A single glutamate, the only acidic residue in the site, stands out from a largely hydrophobic patch on the WYL domain-containing protein of Nitrospira sp. That patch, built from strands, loops and a helical turn, is the target of a 75-residue minibinder. Every structure and outcome here is computed, and none rests on a binding measurement.

Target sequence: MRYDSAARGRVTRREVDPYRLWYASGGLYLIGYCHLRKEPRMFAIERITSVTPTDRPYQIPLHFDFEAFVEDSLTVMRGPRIEVELIFEKRTAAWAKDRVWHPSQQLTRVPGGKLRMAMTIADSRELVGWILSFGSGVRVVRPNGLRVAVVEEADSILRRNSGSTL

Starting binder: NEEKREKFLKLIQEMAKQVERAIRSDKGMSITDLIQLLVEFFRIFRKAFGGDASEEAYREFQKALRLLIEAYNKQ

This is the structural model for those sequences.
């Protein structure tokens, strides 16, 4: 099959021989042979924007170890699980307080109407993006690597939008 | 949110109809057909909920998709 996907605001096109659909870690994935990369890869279904069937015949390798492949792929894609500590400002604390964002979250009130959130979660681009959705209303206390990643992305956003001066 | 809940329920019902139709087919549903359906369901979900989707709504949508895949695997 041929498909288009969106990532970082651009669409890419791939020809893939589909092997199996796999539900893991709260996401739905396609495992298939990527003809561009010439190897099996894992594709997030939610990022696929269109699919066109092809008539290309293919075979799934007889002894393909799907569990091992998924484990390795998710480790690379998600990164290791990390212990995260966030402080939400008063304005954003009310919004954050009433939801379960992750099963491991622990919430503690902080003076000034602020909210502390601790959780154990994958170090991923999705995590960085979720933190940024609160804008300046959240601060990363730990780990330092996550704080740096958030700062770098915020700096990039600022640079791309500051070129329009006024 | 009542309108968004109705759209979500309609999406789930349509997914169930598609799975039932595929199971009853003599040829069954190919993996490519299922992938096309799933991509369309994600497109509909994003259109109906946009940036307002709660994590809870997204989780329920994902659970429904998992059930669809399980039904496909039983055919």
């Amino acid at each position: 099959m041929r498909y288009d996907s969106a990532a970082r605001g651009r669409v890419t096109r791939r020809e893939v021989d589909p092997y199996r659909l796999w539900y893991a870690s709260g996401g739905l994935y396609l495992i298939g042979y990527c003809h561009l990369r010439k190897e099996p890869r894992m594709f997030a279904i939610e990022r696929i924007t269109s699919v066109t069937p092809t008539d290309r015949p293919y075979q799934i390798p007889l002894h393909f170890d799907f569990e091992a492949f998924v484990e390795d792929s998710l480790t690379v894609m998600r990164g290791p699980r990390i212990e995260v500590e966030l402080i939400f400002e008063k304005r954003t604390a009310a919004w954050a307080k009433d939801r379960v964002w992750h099963p491991s979250q622990q919430l503690t009130r902080v003076p000034g109407g602020k909210l502390r959130m601790a959780m154990t979660i994958a170090d991923s681009r999705e995590l960085v993006g979720w933190i940024l959705s609160f804008g300046s209303g959240v601060r990363v206390v730990r780990p330092n690597g996550l704080r740096v990643a958030v700062v770098e992305e915020a700096d990039s956003i600022l640079r791309r939008n500051s070129g329009s001066t006024l | 949110n009542e309108e968004k809940r109705e759209k979500f329920l309609k999406l789930i019902q349509e997914m169930a109809k598609q799975v039932e139709r595929a199971i009853r087919s003599d040829k069954g549903m190919s993996i490519t057909d299922l992938i096309q359906l799933l991509v369309e369901f994600f497109r509909i979900f994003r259109k109906a909920f946009g940036g307002d989707a709660s994590e809870e709504a997204y989780r329920e949508f994902q659970k429904a998709l998992r059930l669809l895949i399980e039904a496909y695997n039983k055919q």

The binder meets the target with its second and third helices. From helix 2, Ile31, Leu34, Ile35 and Leu38 cover the region around the target's Pro18, Leu21 and Leu28. The binder's Thr32 and Gln36 lie near target Pro53, while its Val39, Phe42 and Arg46 follow the target stretch from Ile45 to Thr49, which includes that glutamate, Glu46. From helix 3, Leu65, Arg66 and Ile69 rest on the target's Leu21, Tyr23 and Leu28, and Tyr58 and Gln62 supply hydrogen bonds.

Each round makes replacements in the incumbent, the best binder so far, and is judged against it.

## Round 1: positions 42 and 62

What happens with p.Phe42Tyr/p.Gln62Arg? Predicted binding stays about level, and the incumbent remains. Tyrosine keeps an aromatic ring against the target's Ile45 and Glu46. Binder Gln62 donates a hydrogen bond to the backbone of target Gly26, whereas arginine only grazes that residue and Tyr23, so the bond seems dispensable.

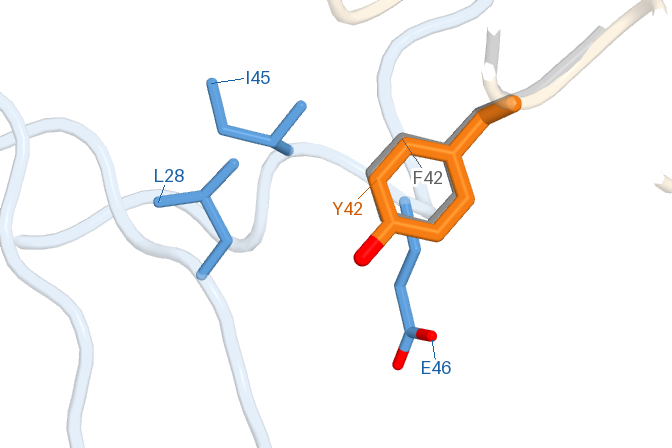
The p.Phe42Tyr replacement beside Leu28, Ile45 and Glu46, with the old side chain gray, the new one orange and target residues blue. Only one of the repeated predictions is pictured each time, with dashes for its possible hydrogen bonds; some don't hold up in repeat predictions, and the text doesn't count them.

## Round 2: positions 38, 58 and 66

How does p.Leu38Phe/p.Tyr58Ala/p.Arg66Phe fare? The modelled interaction gets weaker. Binder Phe38 keeps leucine's partners, target Leu21 and Leu28, and binder Phe66 still lies on target Tyr23. Alanine cannot make the hydrogen bond from binder Tyr58 to target Glu46. That is the visible loss, but the rigid new rings could also be responsible.

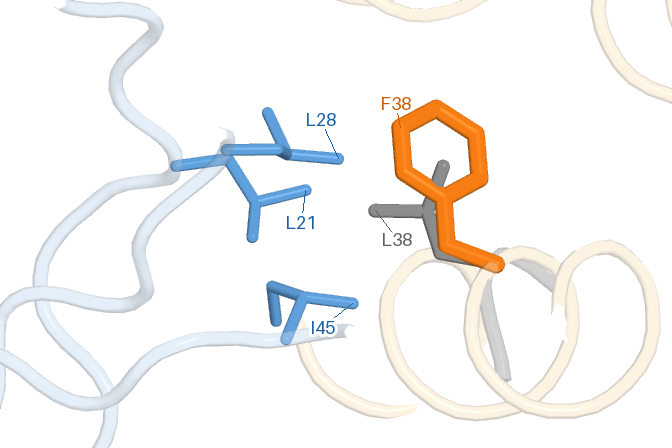
The p.Leu38Phe replacement near target Leu21, Leu28 and Ile45, with the old binder laid onto the new pose.

## Round 3: positions 42, 66 and 69

And p.Phe42Asn/p.Arg66Leu/p.Ile69Met? The calculation disfavors it. Binder Leu66 stays on target Tyr23, and Met69 adds the target's Trp22 and Tyr23 to isoleucine's partners. Binder Asn42 gives up the ring's contact with target Ile45 and bonds to the backbone of Glu46, while binder Arg46 loses its own bond there. Trading one hydrogen bond for another probably does not repay the lost hydrophobic cover.

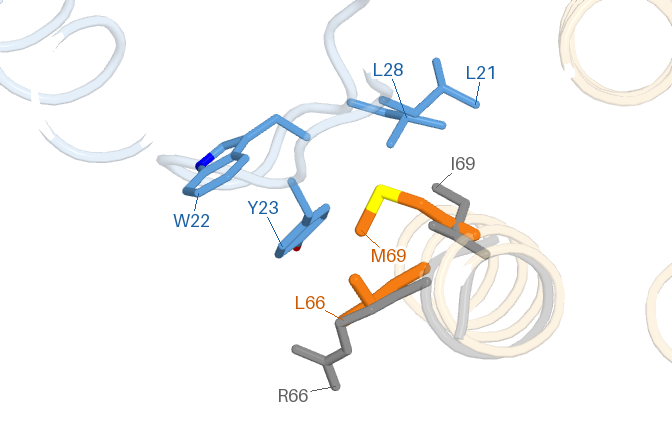
The p.Ile69Met and p.Arg66Leu replacements with target Leu21, Trp22, Tyr23 and Leu28.

## Round 4: positions 34, 59 and 66

What follows from p.Leu34Pro/p.Arg59Gln/p.Arg66Ile? It is predicted to impair binding severely, and the binder can no longer be placed reliably. In the incumbent, Leu34 touches target Leu21, Arg66 touches target Tyr23, and Arg59 has no regular partner. Proline is the natural suspect, since it lacks the backbone NH a helix needs and falls within helix 2.

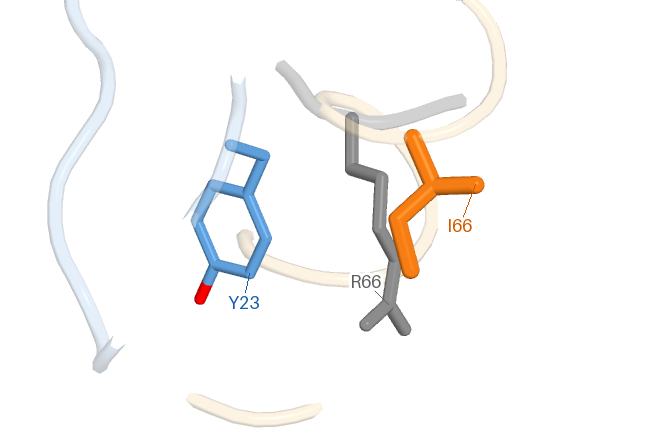
The p.Arg66Ile replacement beside target Tyr23.

## Round 5: positions 32 and 58

Does p.Thr32Ile/p.Tyr58Arg shift the balance? The calculation sees little difference, so the incumbent stays. Isoleucine takes over threonine's contacts with the target's Met1 and Pro53. Binder Arg58 finds no lasting partner, so the tyrosine's bond to target Glu46 goes, while binder Gln62 gains one to target Tyr23. The binder's Tyr58 looks replaceable.

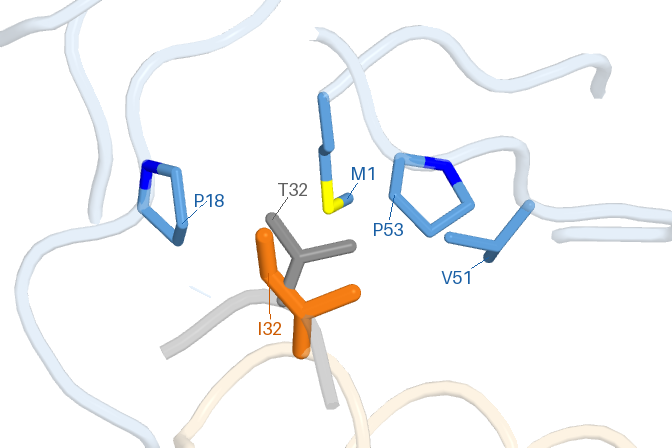
The p.Thr32Ile replacement among target Met1, Pro18, Val51 and Pro53.

## Round 6: positions 35, 38 and 42

Where does p.Ile35Arg/p.Leu38Phe/p.Phe42Ile lead? The binder is predicted to bind far worse, with no trustworthy arrangement on the target. All three positions line the contact face of helix 2, and the incumbent's Ile35 nestles among target Met1, Leu21 and Leu30. Burying a charge there would be costly, though the reshaped side chains at 38 and 42 may share the blame.

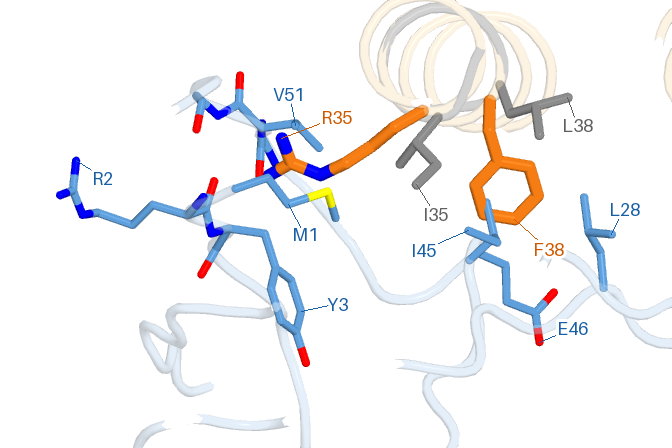
The p.Ile35Arg and p.Leu38Phe replacements near target Met1, Leu28, Ile45 and Val51, with the variant laid onto the earlier design's pose.

## Round 7: positions 39 and 58

What about p.Val39Met/p.Tyr58Arg? This pair is predicted to diminish binding. Methionine keeps valine's contacts with target Ile48 and Thr49 and reaches Ser50, and binder Ile35 picks up target Ile45. However, binder Gln36 leaves target Pro53, and binder Leu38 leaves target Leu21. Arg58, again without a partner, was tolerated in round 5, so the longer side chain at 39 may be nudging the helix aside.

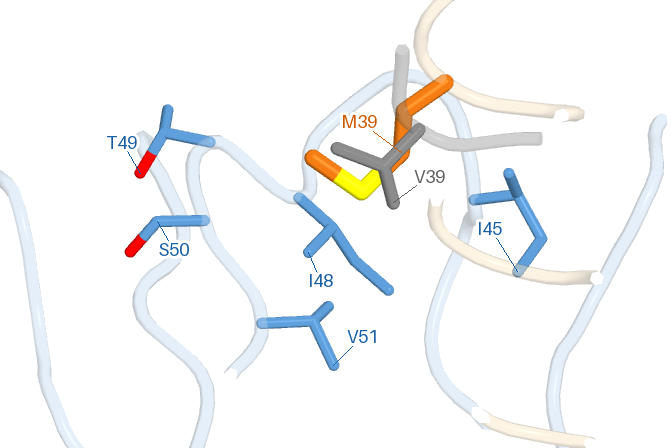
The p.Val39Met replacement with target Ile45, Ile48, Thr49, Ser50 and Val51.

## Round 8: positions 58 and 59

How does the calculation judge p.Tyr58Lys/p.Arg59Trp? It comes out roughly even, and neither replacement is kept. Neither new side chain holds on to the target. The tyrosine's hydrogen bond to target Glu46 again disappears without evident cost, which suggests that its loss alone does not explain round 2.

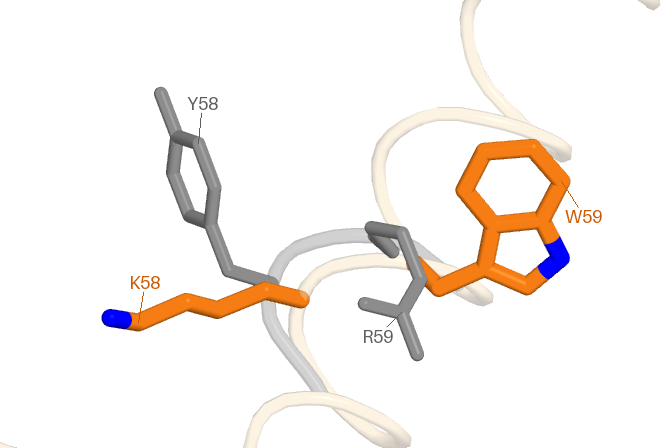
The p.Tyr58Lys and p.Arg59Trp replacements, with the old binder laid onto the new pose and no target residue close enough to draw.

## Round 9: positions 36 and 54

What does p.Gln36Lys/p.Ser54Trp do? Binding is predicted to get worse. Lysine lies on the target's Val51 and Pro53 as glutamine does, but brings a charge to nonpolar neighbours. Position 54, in a binder loop, stays clear of the target, and binder Leu38 loses target Leu21. Either the charge or the bulky loop residue could be the cause.

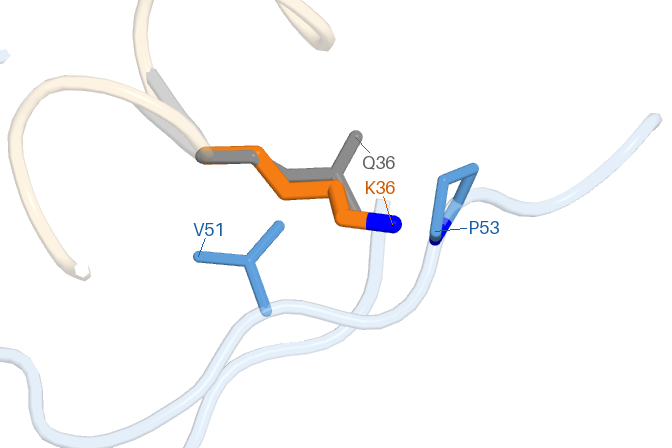
The p.Gln36Lys replacement beside target Val51 and Pro53.

## Round 10: positions 36 and 62

What comes of p.Gln36Met/p.Gln62Arg? The modelled interaction gets stronger, and this design becomes the incumbent. Methionine offers target Val51 and Pro53 a nonpolar side chain. Binder Arg62 abandons glutamine's bond to target Gly26, lies along Leu28 and forms a salt bridge with Glu46, to which binder Tyr58 no longer bonds.

Nearby, binder Ile31 gains target Leu21, and binder Phe42 takes over from Leu38 on target Leu28. Arginine made no such bridge in round 1, so its value may depend on context, and the credit belongs to the pair.

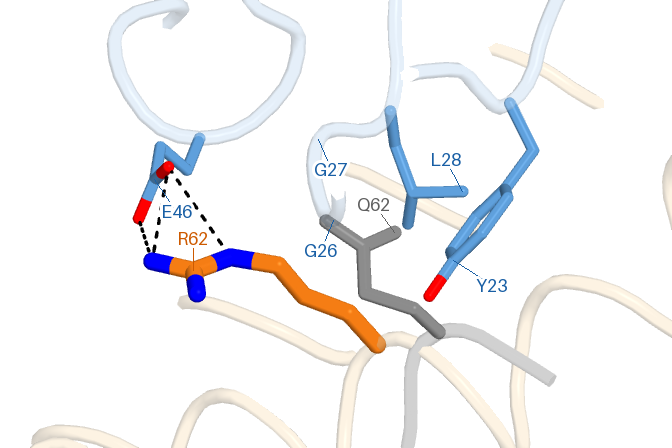
The p.Gln62Arg replacement with target Tyr23, Gly26, Leu28 and Glu46.

## Round 11: positions 16 and 32

With that in place, how does p.Ala16Val/p.Thr32Ile do? It is favored by the calculation, and both replacements carry forward. Binder position 16, in helix 1, is away from the target, and Ile32 touches target Pro53 just as threonine does. A nonpolar side chain suits a proline ring, but the same replacement brought no net gain in round 5, and the contacts leave this result unexplained.

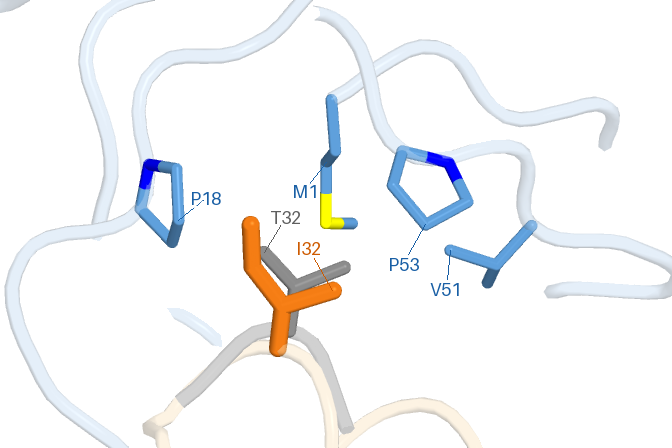
The p.Thr32Ile replacement near target Met1, Pro18, Val51 and Pro53.

## Round 12: positions 35, 38 and 42

Does p.Ile35Leu/p.Leu38Met/p.Phe42Tyr matter? Predicted binding hardly moves, and the incumbent holds. Binder Leu35 keeps target Met1 but exchanges Pro18, Leu21 and Leu30 for Ile45 and Val51. Binder Met38 turns from target Leu21 to Ile45, and Tyr42 retains the ring's partners. Binder Val39 and Asn73 pick up target Thr49 and Arg20, respectively, while the salt bridge breaks. Gains and losses may cancel.

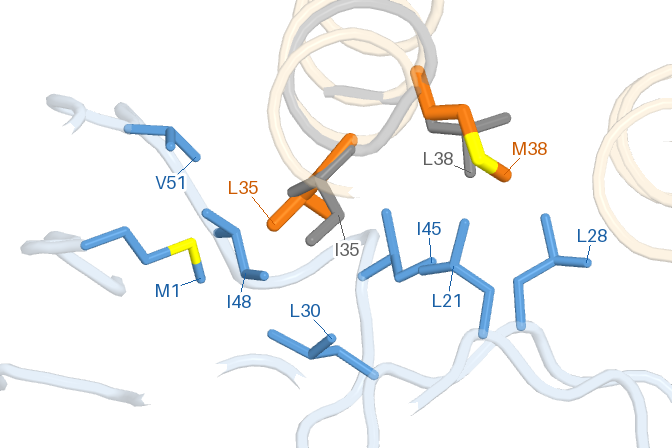
The p.Ile35Leu and p.Leu38Met replacements among target Met1, Leu21, Leu30, Ile45 and Val51.

## Round 13: positions 63 and 65

What is the effect of p.Lys63Arg/p.Leu65Asn? The design is predicted to bind worse. Binder Lys63 only brushes target Tyr23, and arginine drifts clear. Binder Asn65 still meets target Leu28, but with a polar amide that is probably a poor match. Although binder Leu38 regains Leu28, Arg62 slips off it, and binder Ile31 leaves target Leu21.

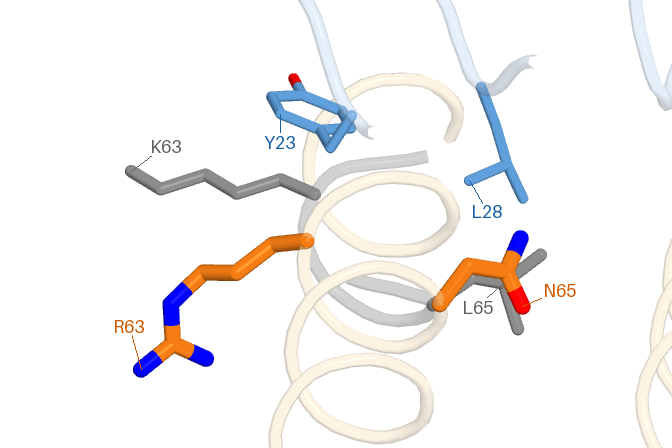
The p.Leu65Asn and p.Lys63Arg replacements with target Tyr23 and Leu28.

## Round 14: positions 31 and 65

And if the replacements are p.Ile31Val/p.Leu65Met? They are predicted to impair binding. Valine, a carbon shorter, keeps the target's Pro18 and Leu21 but misses Arg20. Binder Met65 stays on target Leu28, yet binder Arg62 again loses that contact. Shape appears to count here as well as hydrophobicity.

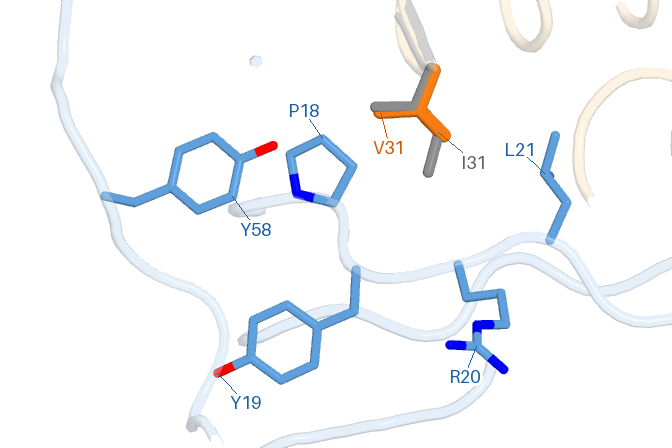
The p.Ile31Val replacement beside target Pro18, Tyr19, Arg20 and Leu21.

## Round 15: positions 38 and 63

How does p.Leu38Thr/p.Lys63Arg turn out? The modelled interaction gets much weaker. Binder Thr38 touches target Leu28 in place of Leu21, and Arg63 again makes no lasting contact. Binder Ile31 loses Leu21, and both Phe42 and Arg62 lose Leu28. A small polar residue plausibly unsettles this hydrophobic centre, though Arg63, present in round 13 too, cannot be cleared.

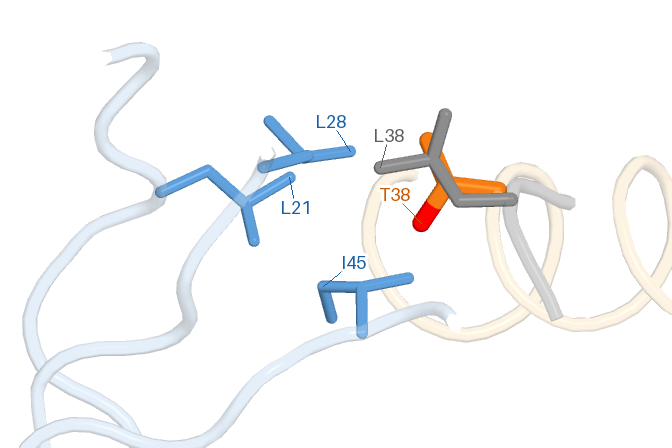
The p.Leu38Thr replacement among target Leu21, Leu28 and Ile45.

## Round 16: positions 9, 19 and 35

What does p.Leu9Met/p.Val19Met/p.Ile35Leu bring? It is predicted to boost binding, and all three replacements enter the incumbent. Binder Leu35 trades target Pro18 and Leu30 for Ile45 and Val51, this time holding Leu21 as well as Met1, although binder Leu38 lets go of Leu21. The new methionines, in helix 1, do not engage the target and may act through the binder's own packing. Leucine brought no net gain in round 12, so it cannot take sole credit.

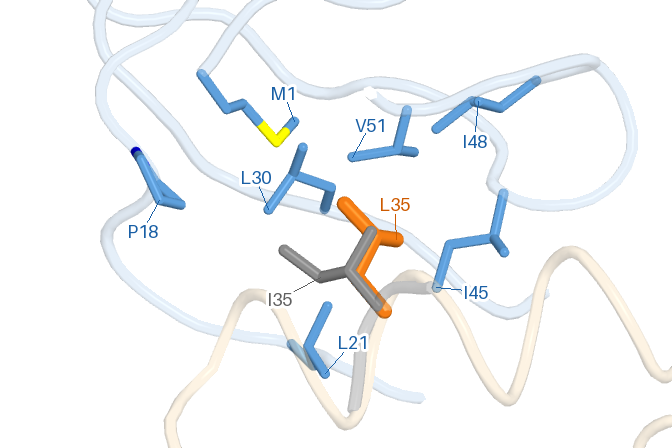
The p.Ile35Leu replacement with target Met1, Pro18, Leu21, Leu30, Ile45 and Val51.

## Round 17: positions 42 and 72

What of p.Phe42Tyr/p.Tyr72Phe? The calculation disfavors this exchange. Binder Tyr42 keeps target Leu28, Ile45 and Glu46, and position 72 stays off the target. Binder Ile69 gains target Leu28, while binder Leu35 loses target Leu21. Since Tyr42 was tolerated in rounds 1 and 12, the cause may lie at 72 or in the changed background.

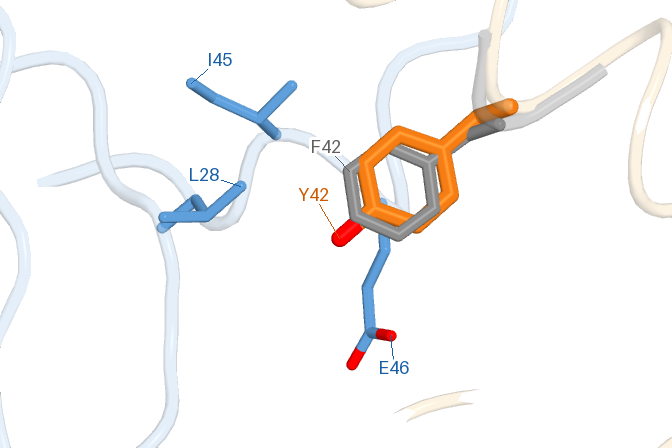
The p.Phe42Tyr replacement against target Leu28, Ile45 and Glu46.

## Round 18: positions 51 and 74

What does p.Gly51Asp/p.Lys74Ala change? The modelled interaction is about as strong as before, so the incumbent stands. Neither binder position, one in a loop and one ending helix 3, engages the target before or after. Binder Arg43 gains a hydrogen bond to the backbone of target Thr49, with no evident benefit.

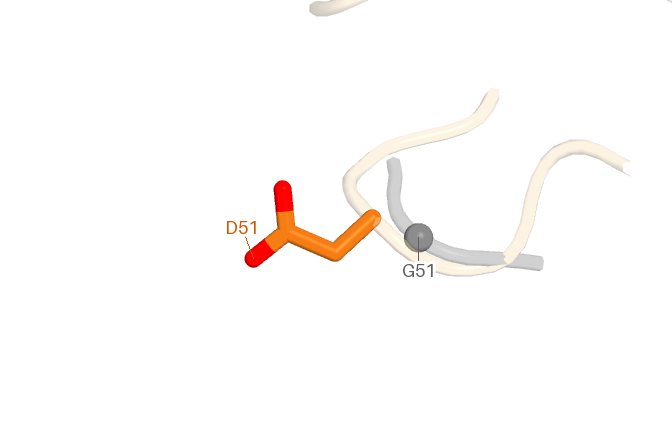
The p.Gly51Asp replacement, with no target residue near enough to draw.

## What the target asks of a binder

The best design comes from round 16 and carries p.Leu9Met/p.Ala16Val/p.Val19Met/p.Thr32Ile/p.Ile35Leu/p.Gln36Met/p.Gln62Arg. It is predicted to bind far better than the start, with a confidently modelled interface.

Final binder: NEEKREKFMKLIQEMVKQMERAIRSDKGMSIIDLLMLLVEFFRIFRKAFGGDASEEAYREFRKALRLLIEAYNKQ

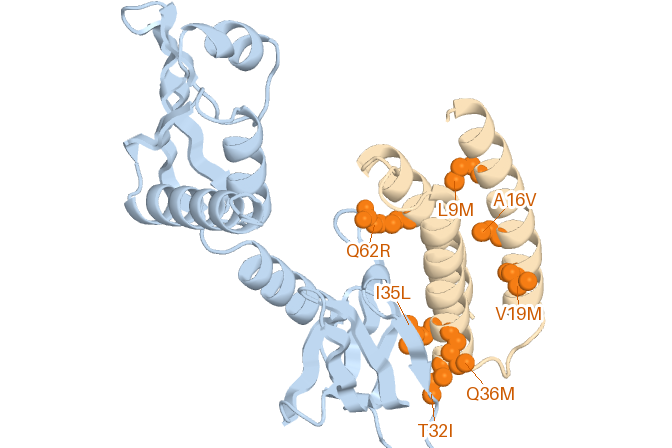
The final complex, with the target pale blue, the binder pale orange and side chains that differ from the start as orange spheres.

The predictions favor a continuous hydrophobic face on helix 2. Binder Ile31 and Leu34 cover target Leu21, while Leu35 spans the target's Met1, Leu21, Ile45 and Val51. Nonpolar residues at binder positions 32 and 36 suit target Pro53. Leucine at 38 meets target Ile45, a compact valine at 39 meets Ile48, and an aromatic ring at 42 lies over Leu28, Ile45 and Glu46.

On helix 3, the favored design sets Leu65 against target Leu28, Arg66 against Tyr23, and Ile69 against Leu21 and Trp22. Polar contacts border this core: binder Arg62 pairs with the charge of target Glu46, binder Arg46 bonds to its backbone, and binder Asn73 bonds to the backbone of target Leu21.

Because replacements always came in groups, the warnings are inferences. The predictions argue against proline within helix 2, positive charge at binder positions 35 and 36, small polar residues at 38, 42 and 65, phenylalanine at 38, and a shorter side chain at 31 or a longer one at 39.